# A helical minibinder against a DUF2384 domain

The binder covered a helical surface of a DUF2384 domain-containing protein from Geovibrionaceae, where small and hydrophobic side chains lay among asparagines, lysines and arginines. It was a 92-residue minibinder that met this surface mainly through helices 1 and 2, with helix 4 at the edge.

Target sequence: MATLVQQDKKKQFNTIEMAKAGFNAFINITNKWGLKRQEQIILLGGVSESTFYKWLKEGSPNLDRNHLERISCILGIHKNLRILLKGESVYNWVRRPIGNDLFMGKSALEIMLNGGFIDIYKVRRYLDGYRGW

Starting binder sequence: MEREERIEKAIRVIAQMFAEAGSEDDLEDAAVYIEFNLEPESEEEAERIIREFREELERLGLDPGSPRFQEIMRLIEEEIRRRLEEYERRRQ

Predicted structure:
């Protein structure tokens, strides 16, 4: 009984602190991409502007699974970029127009900001392909 | 939140990520968490953070003599020192 209760509290602490760390990384990555707050809200999805500003101020976001999946994709995009590129290109790539079948002359940011989760995921998958798995 | 408490909590969460990692990709995910949640401001602080990571991984049950533990600590040290270099560069 006591062991199960303590394990639940440890899992809850780790989940809460993981969400805080992931959200902080998401904010810092998208800041370095040069995104405005409205654009960050679009990428995160499912959050009002007032709630988003509350989360920024307090550092204690109440993230659901959709938020966490989007954060994971954004962090994964950055992970790939810092492996594949050097210098300022790590943060500038997302604005680069790309003329292949996936991007059709648009940048990754244009695709992600004008689409939904699946579009963020496709950008992540595209970069995964260059790493050679 | 106090800086020291924030650092301690980040170390505990990120160490758990390393301990649970099942692939190189998982290790690289954890490194991104270091990148944006830990920024040492001195050599002493960087060394303290690295030591606390080692202690936390041992507490989580990883064998300090194993190749896996050594690989994880190499990645942590590399990332923490990169964060210190970035801090020092910005200060100039």
């Amino acid at each position: 009984m006591a062991t199960l209760v303590q394990q639940d509290k440890k899992k809850q602490f780790n989940t809460i602190e993981m969400a805080k760390a992931g959200f902080n990384a998401f904010i810092n990555i998208t800041n370095k991409w040069g995104l405005k707050r409205q654009e960050q809200i679009i990428l995160l999805g499912g959050v009002s502007e007032s709630t988003f500003y509350k989360w920024l101020k307090e550092g204690s976001p109440n993230l659901d699974r959709n938020h966490l999946e989007r954060i994971s994709c954004i962090l994964g995009i950055h992970k790939n970029l810092r492996i594949l590129l050097k210098g300022e290109s790590v943060y500038n790539w997302v604005r680069r127009p790309i003329g292949n079948d996936l991007f059709m002359g648009k940048s990754a940011l244009e695709i992600m900001l004008n689409g939904g989760f699946i579009d963020i995921y496709k950008v992540r998958r595209y970069l995964d392909g260059y790493r050679g798995w | 939140m106090e800086r020291e408490e924030r650092i301690e909590k980040a170390i505990r969460v990120i160490a758990q990520m390393f301990a649970e990692a099942g692939s190189e990709d998982d290790l690289e995910d954890a490194a991104v968490y270091i990148e944006f949640n830990l920024e040492p401001e001195s050599e002493e602080e960087a060394e303290r953070i690295i030591r606390e990571f080692r202690e936390e991984l041992e507490r989580l049950g990883l064998d300090p003599g194993s190749p896996r533990f050594q690989e994880i600590m190499r990645l942590i040290e590399e990332e923490i020192r990169r964060r210190l270099e970035e801090y020092e560069r910005r200060r100039q």

Structures and outcomes alike were computed rather than measured, with each effect judged by comparing predicted interfaces. Every candidate was made from, and ranked against, the best design so far, called the baseline. All mutations were in the binder.

## Helices 1 and 2 across the target face

The first candidate, K9→R/E28→V/F36→Y, ranked far worse than the starting design. Originally, K9 in helix 1 lay against target F13 and E17. In helix 2, E28 touched target K79 and I83 and paired with target R131, while F36 rested among target A25, N28, I29, K32 and H78. The mutant could not be placed reliably on the target, so no particular contact or mutation could be blamed.

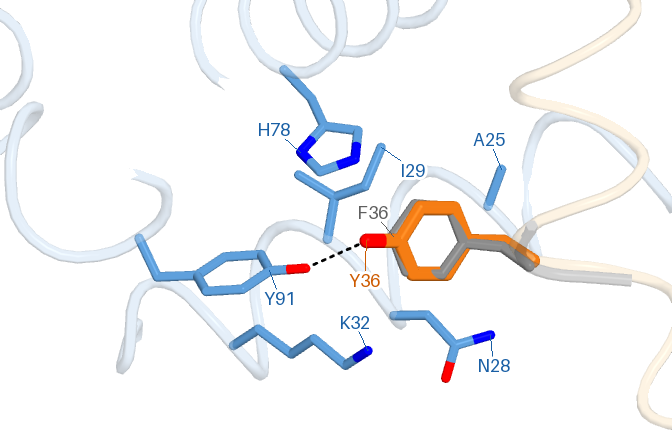
F36→Y is shown with target A25, N28, I29, K32, H78 and Y91, with the old side chain gray, the new one orange and target residues blue. These views use one predicted model apiece and draw its polar contacts as dashes; the description keeps to bonds found in a majority of the models.

V13→S, in helix 1, was predicted to be deleterious. Serine still touched target E17 and M18, as valine had. Elsewhere, binder Q16 gained a hydrogen bond to target N14, and binder D29 lost its packing against target K79. A small polar side chain probably covered the methionine less well than a branched hydrocarbon.

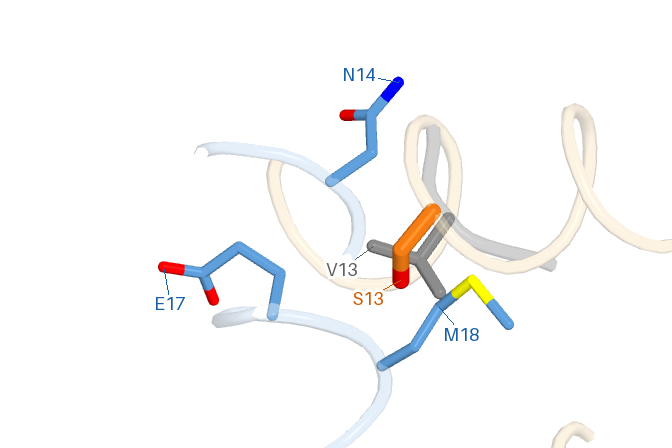
V13→S is shown with target N14, E17 and M18.

## Helix 2 and the basic patch

E28→Q/L62→V/E71→K ranked higher and became the baseline. Glutamine 28 stayed against target K79 and I83 but gave up the salt bridge to target R131, suggesting that this charge pair was dispensable. Neither binder position 62, in a loop, nor 71, in helix 4, had a lasting target contact before or after. The contacts did not explain the gain, and no single mutation could be credited.

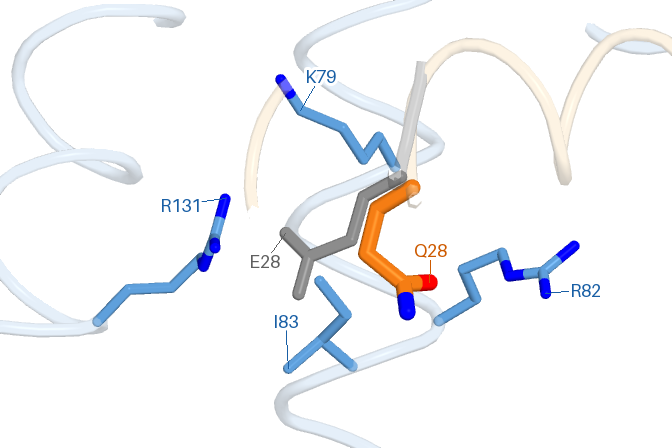
E28→Q is shown with target K79, R82, I83 and R131.

With D29→N/E35→D/R82→D, predicted affinity fell sharply. In helix 2, D29 had formed a salt bridge with target K79, which the uncharged asparagine only grazed. Aspartate 35 kept the bridge to target R82 but lost glutamate's hydrogen bonds to target H78 and Y91, plausibly because it was one methylene shorter. Binder D82 made no consistent contact, and binder Q28 parted from target I83. The helix 2 losses were the likeliest cause, though their shares could not be separated.

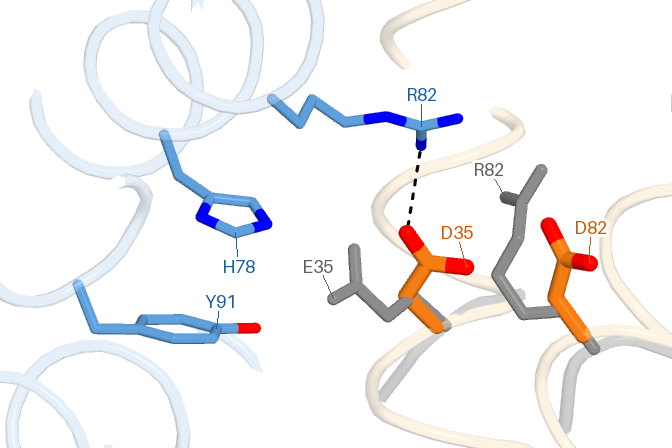
E35→D and binder R82→D are shown with target H78, R82 and Y91.

R82→A alone was predicted to be neutral and was not kept. This helix 4 arginine had stood near the target's own R82, whereas alanine stayed out of regular contact. Removing the like charge brought no benefit, so any repulsion was probably weak.

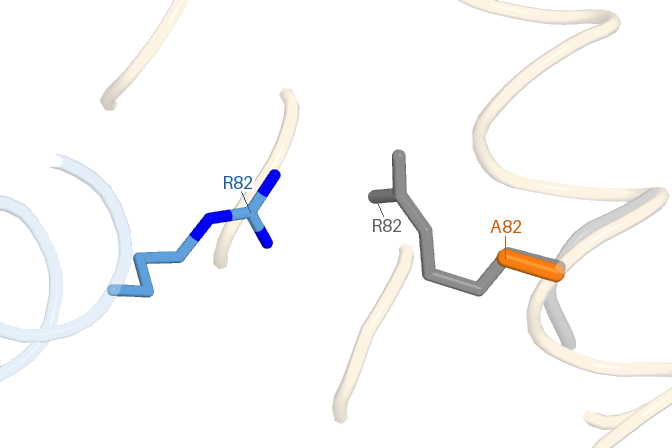
Binder R82→A is shown with target R82.

Q28→E/Y33→I/E52→L ranked level with the baseline, which stayed in place. Y33 in helix 2 had spanned target M18, A21, G22 and L75, of which isoleucine reached only A21 and L75. The restored E28 paired with target R124 but left target I83, and position 52 in helix 3 remained outside the interface. Binder D25 lost its bridges to target K79 and R131, while binder K9 gained one to target E17 and binder Q16 met target M18. Gains and losses may have cancelled.

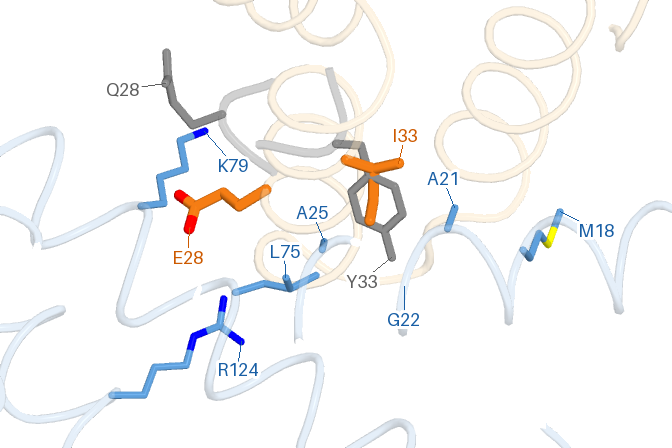
Y33→I and Q28→E are shown with target M18, A21, G22, A25, L75, K79 and R124.

K9→R/D25→E/Y33→N ranked much lower. Arginine 9 left target E17 and only brushed target F13. In helix 2, the longer acid at position 25 lost the bridges to target K79 and R131, lying instead against target R124 and near the like charge of target D128. Asparagine 33 hydrogen-bonded to the backbone of target G22 but no longer covered target M18 or L75. Disrupted charge pairing and lost hydrophobic cover could both have contributed.

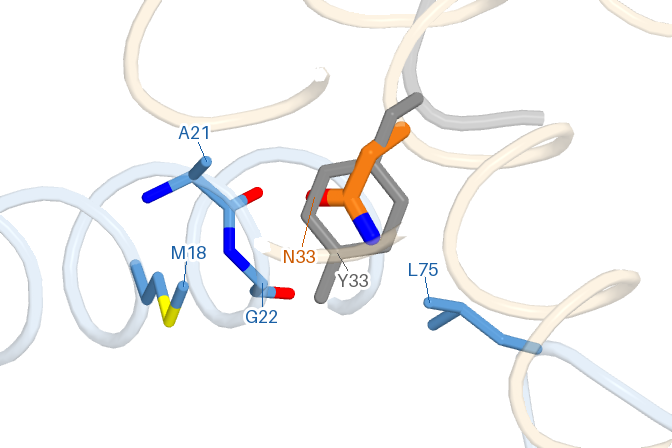
Y33→N is shown with target M18, A21, G22 and L75.

Q28→M left predicted affinity about unchanged, and glutamine was retained. Methionine lay against target K79 and I83 just as glutamine had, suggesting that the flexible aliphatic stem they shared was enough for this contact.

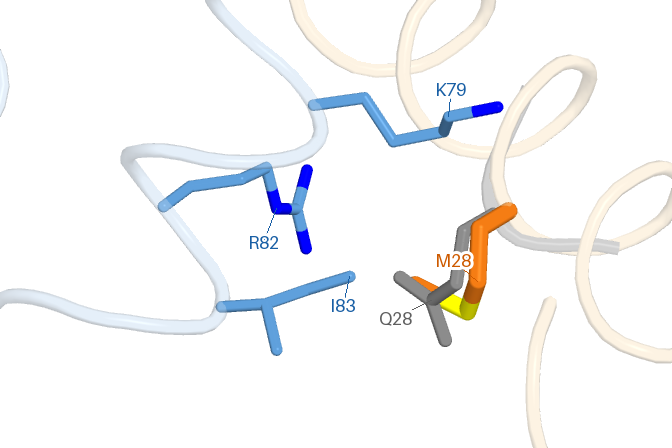
Q28→M is shown with target K79, R82 and I83.

E35→K was predicted to be strongly deleterious. The hydrogen bonds to target H78 and Y91 and the salt bridge to target R82 all disappeared. The binder adopted a different pose, with lysine only skimming target Y130 and W133. A cation presumably could not occupy a site that offered an arginine and hydrogen-bond donors to a carboxylate.

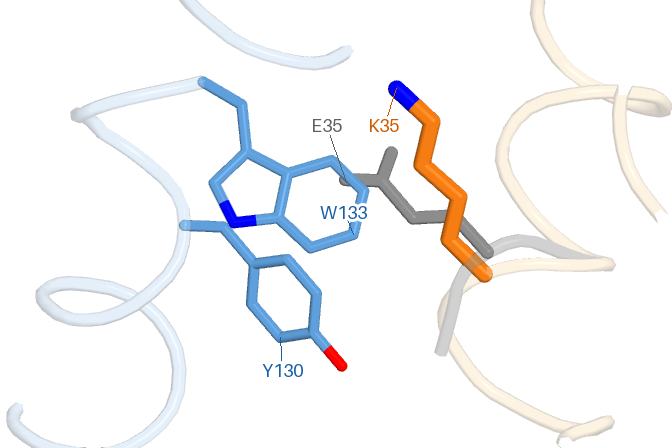
E35→K is shown with target Y130 and W133, the old binder laid onto the new pose.

## Aromatic contacts and the helix 1 flank

R12→Y/V13→R/Q28→Y ranked far below the baseline. R12 in helix 1 had leaned on target F13, whereas tyrosine made only glancing contact with target K10 and N14. Arginine 13 kept target M18 but lost target E17, and tyrosine 28 retained target K79 and I83. Given the earlier serine result, losing the compact, nonpolar V13 was a plausible cause, although it was not isolated here.

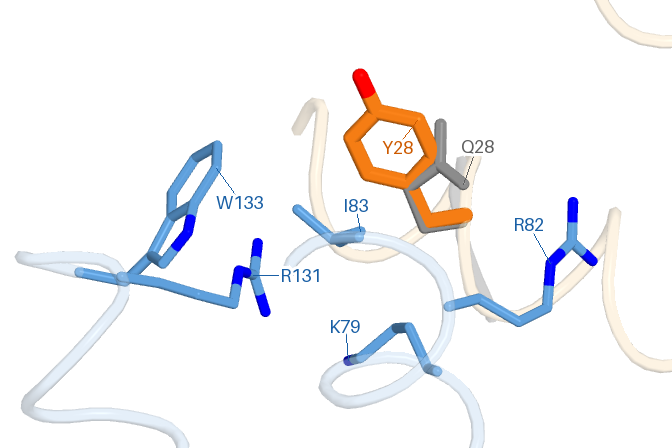
Q28→Y is shown with target K79, R82, I83, R131 and W133.

F36→Y on its own lowered predicted affinity. Tyrosine preserved the backbone hydrogen bond to target N24 and the contacts with target A25, N28, I29, K32 and H78, and it added a hydrogen bond to target Y91. These contacts did not account for the loss. The hydroxyl may have crowded the site or been costly to strip of water.

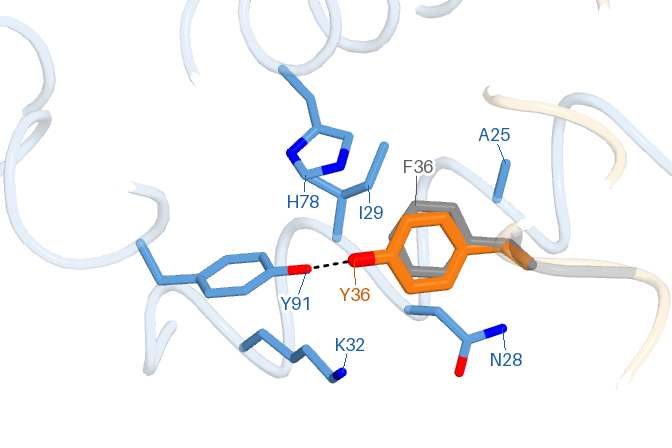
F36→Y is shown with target A25, N28, I29, K32, H78 and Y91.

Y33→M ranked about the same as the baseline and was not adopted. Methionine kept target A21 and G22, lost target M18 and L75, and reached target F13, which binder R12 no longer touched. A flexible hydrophobic chain apparently could stand in for the ring.

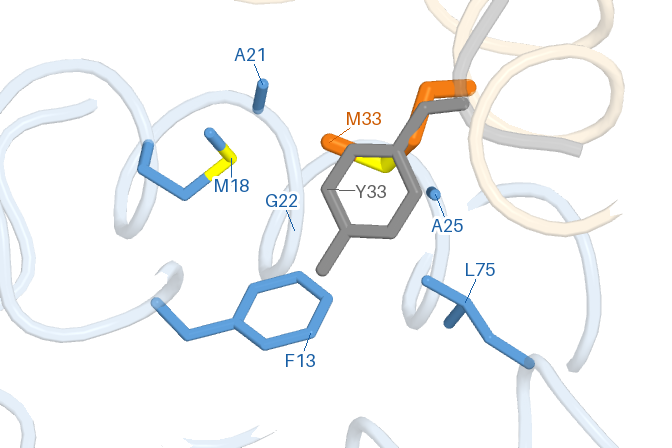
Y33→M is shown with target F13, M18, A21, G22, A25 and L75.

R12→Q was predicted to be neutral, leaving the baseline as it was. Glutamine scarcely reached target F13, so arginine's contact with that ring seemed to contribute little.

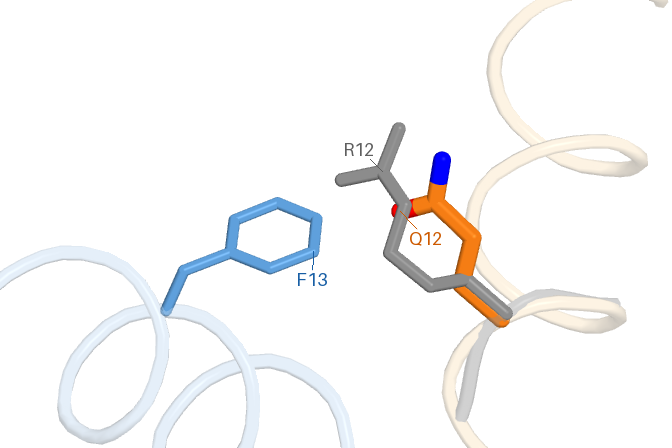
R12→Q is shown with target F13.

K9→R made no clear difference to the ranking and was not carried forward. Arginine kept lysine's contact with target E17 and added a salt bridge to it, but also approached target K20. Attraction and repulsion may have balanced.

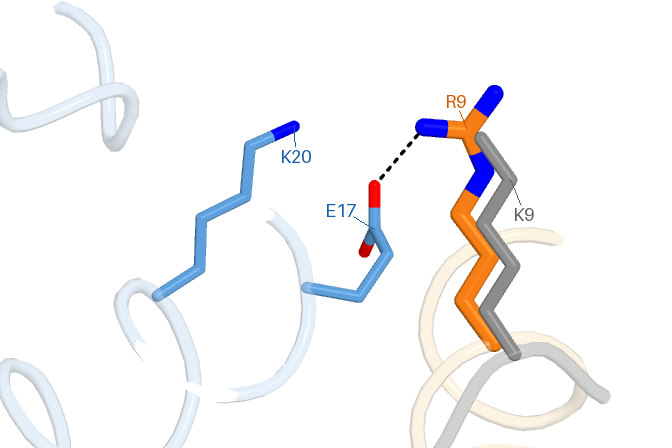
K9→R is shown with target E17 and K20.

F36→G was predicted to be beneficial and joined the baseline. Glycine gave up all of the ring's contacts, and its backbone hydrogen bond went to target N28 instead of N24. Binder E35 gained a salt bridge to target K32, although binder V32 left target H78 and binder R83 came near the like charges of target K32 and R82. The ring may have been more obstacle than anchor, keeping E35 from the lysine. Crowding would also fit the lower rank of the larger tyrosine.

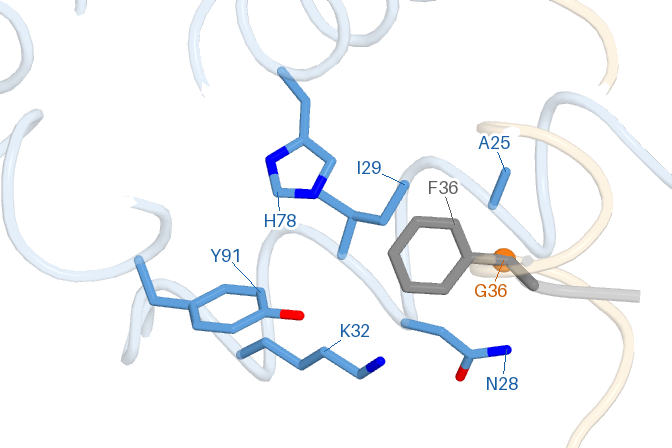
F36→G is shown with target A25, N28, I29, K32, H78 and Y91.

E20→Q, in helix 1, ranked on a par with this new baseline and was not kept. Neither side chain had a persistent target contact, so the charge probably mattered little to recognition.

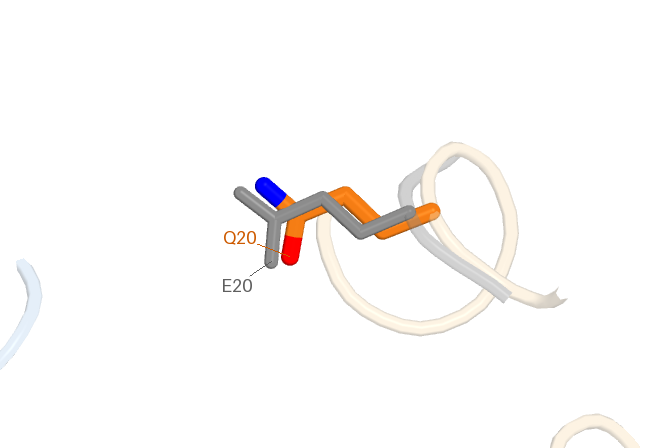
E20→Q is shown with no target residue close enough to be drawn.

## The assembled interface

The best design carried E28→Q/F36→G/L62→V/E71→K. It ranked better than the start, and its interface was predicted with confidence.

Final binder sequence: MEREERIEKAIRVIAQMFAEAGSEDDLQDAAVYIEGNLEPESEEEAERIIREFREELERLGVDPGSPRFQKIMRLIEEEIRRRLEEYERRRQ

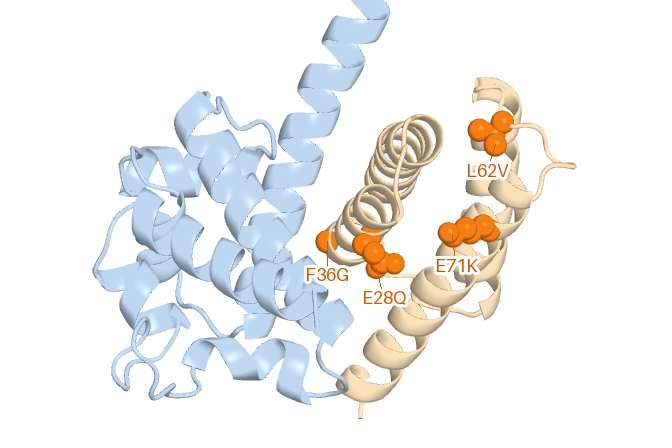
The whole final complex is shown with the target pale blue, the binder pale orange and side chains that differ from the start as orange spheres.

The predictions favored a helix 2 that presented acids to the target's basic residues. The clearest case was E35, which bridged target K32 and R82 and hydrogen-bonded to target H78 and Y91. Binder D25 and D29 paired with target K79, and D25 also with target R131, though both were mutated only in combinations. Binder N37 bonded to target A21 and N24, and E79 and E86 in helix 4 paired with target R82 and K32 respectively, but these positions were never varied.

Around those acids, the predictions favored a compact hydrophobe at binder position 13, a sizeable, largely nonpolar side chain at 33, and glycine over an aromatic ring at 36. Glutamine and methionine served about equally at 28, and positions 9, 12, 20 and 82 tolerated the single mutations tried. The predictions argued against lysine at 35, serine at 13 and tyrosine at 36 and, less directly, against changing the length or charge of the acids at 25, 29 and 35.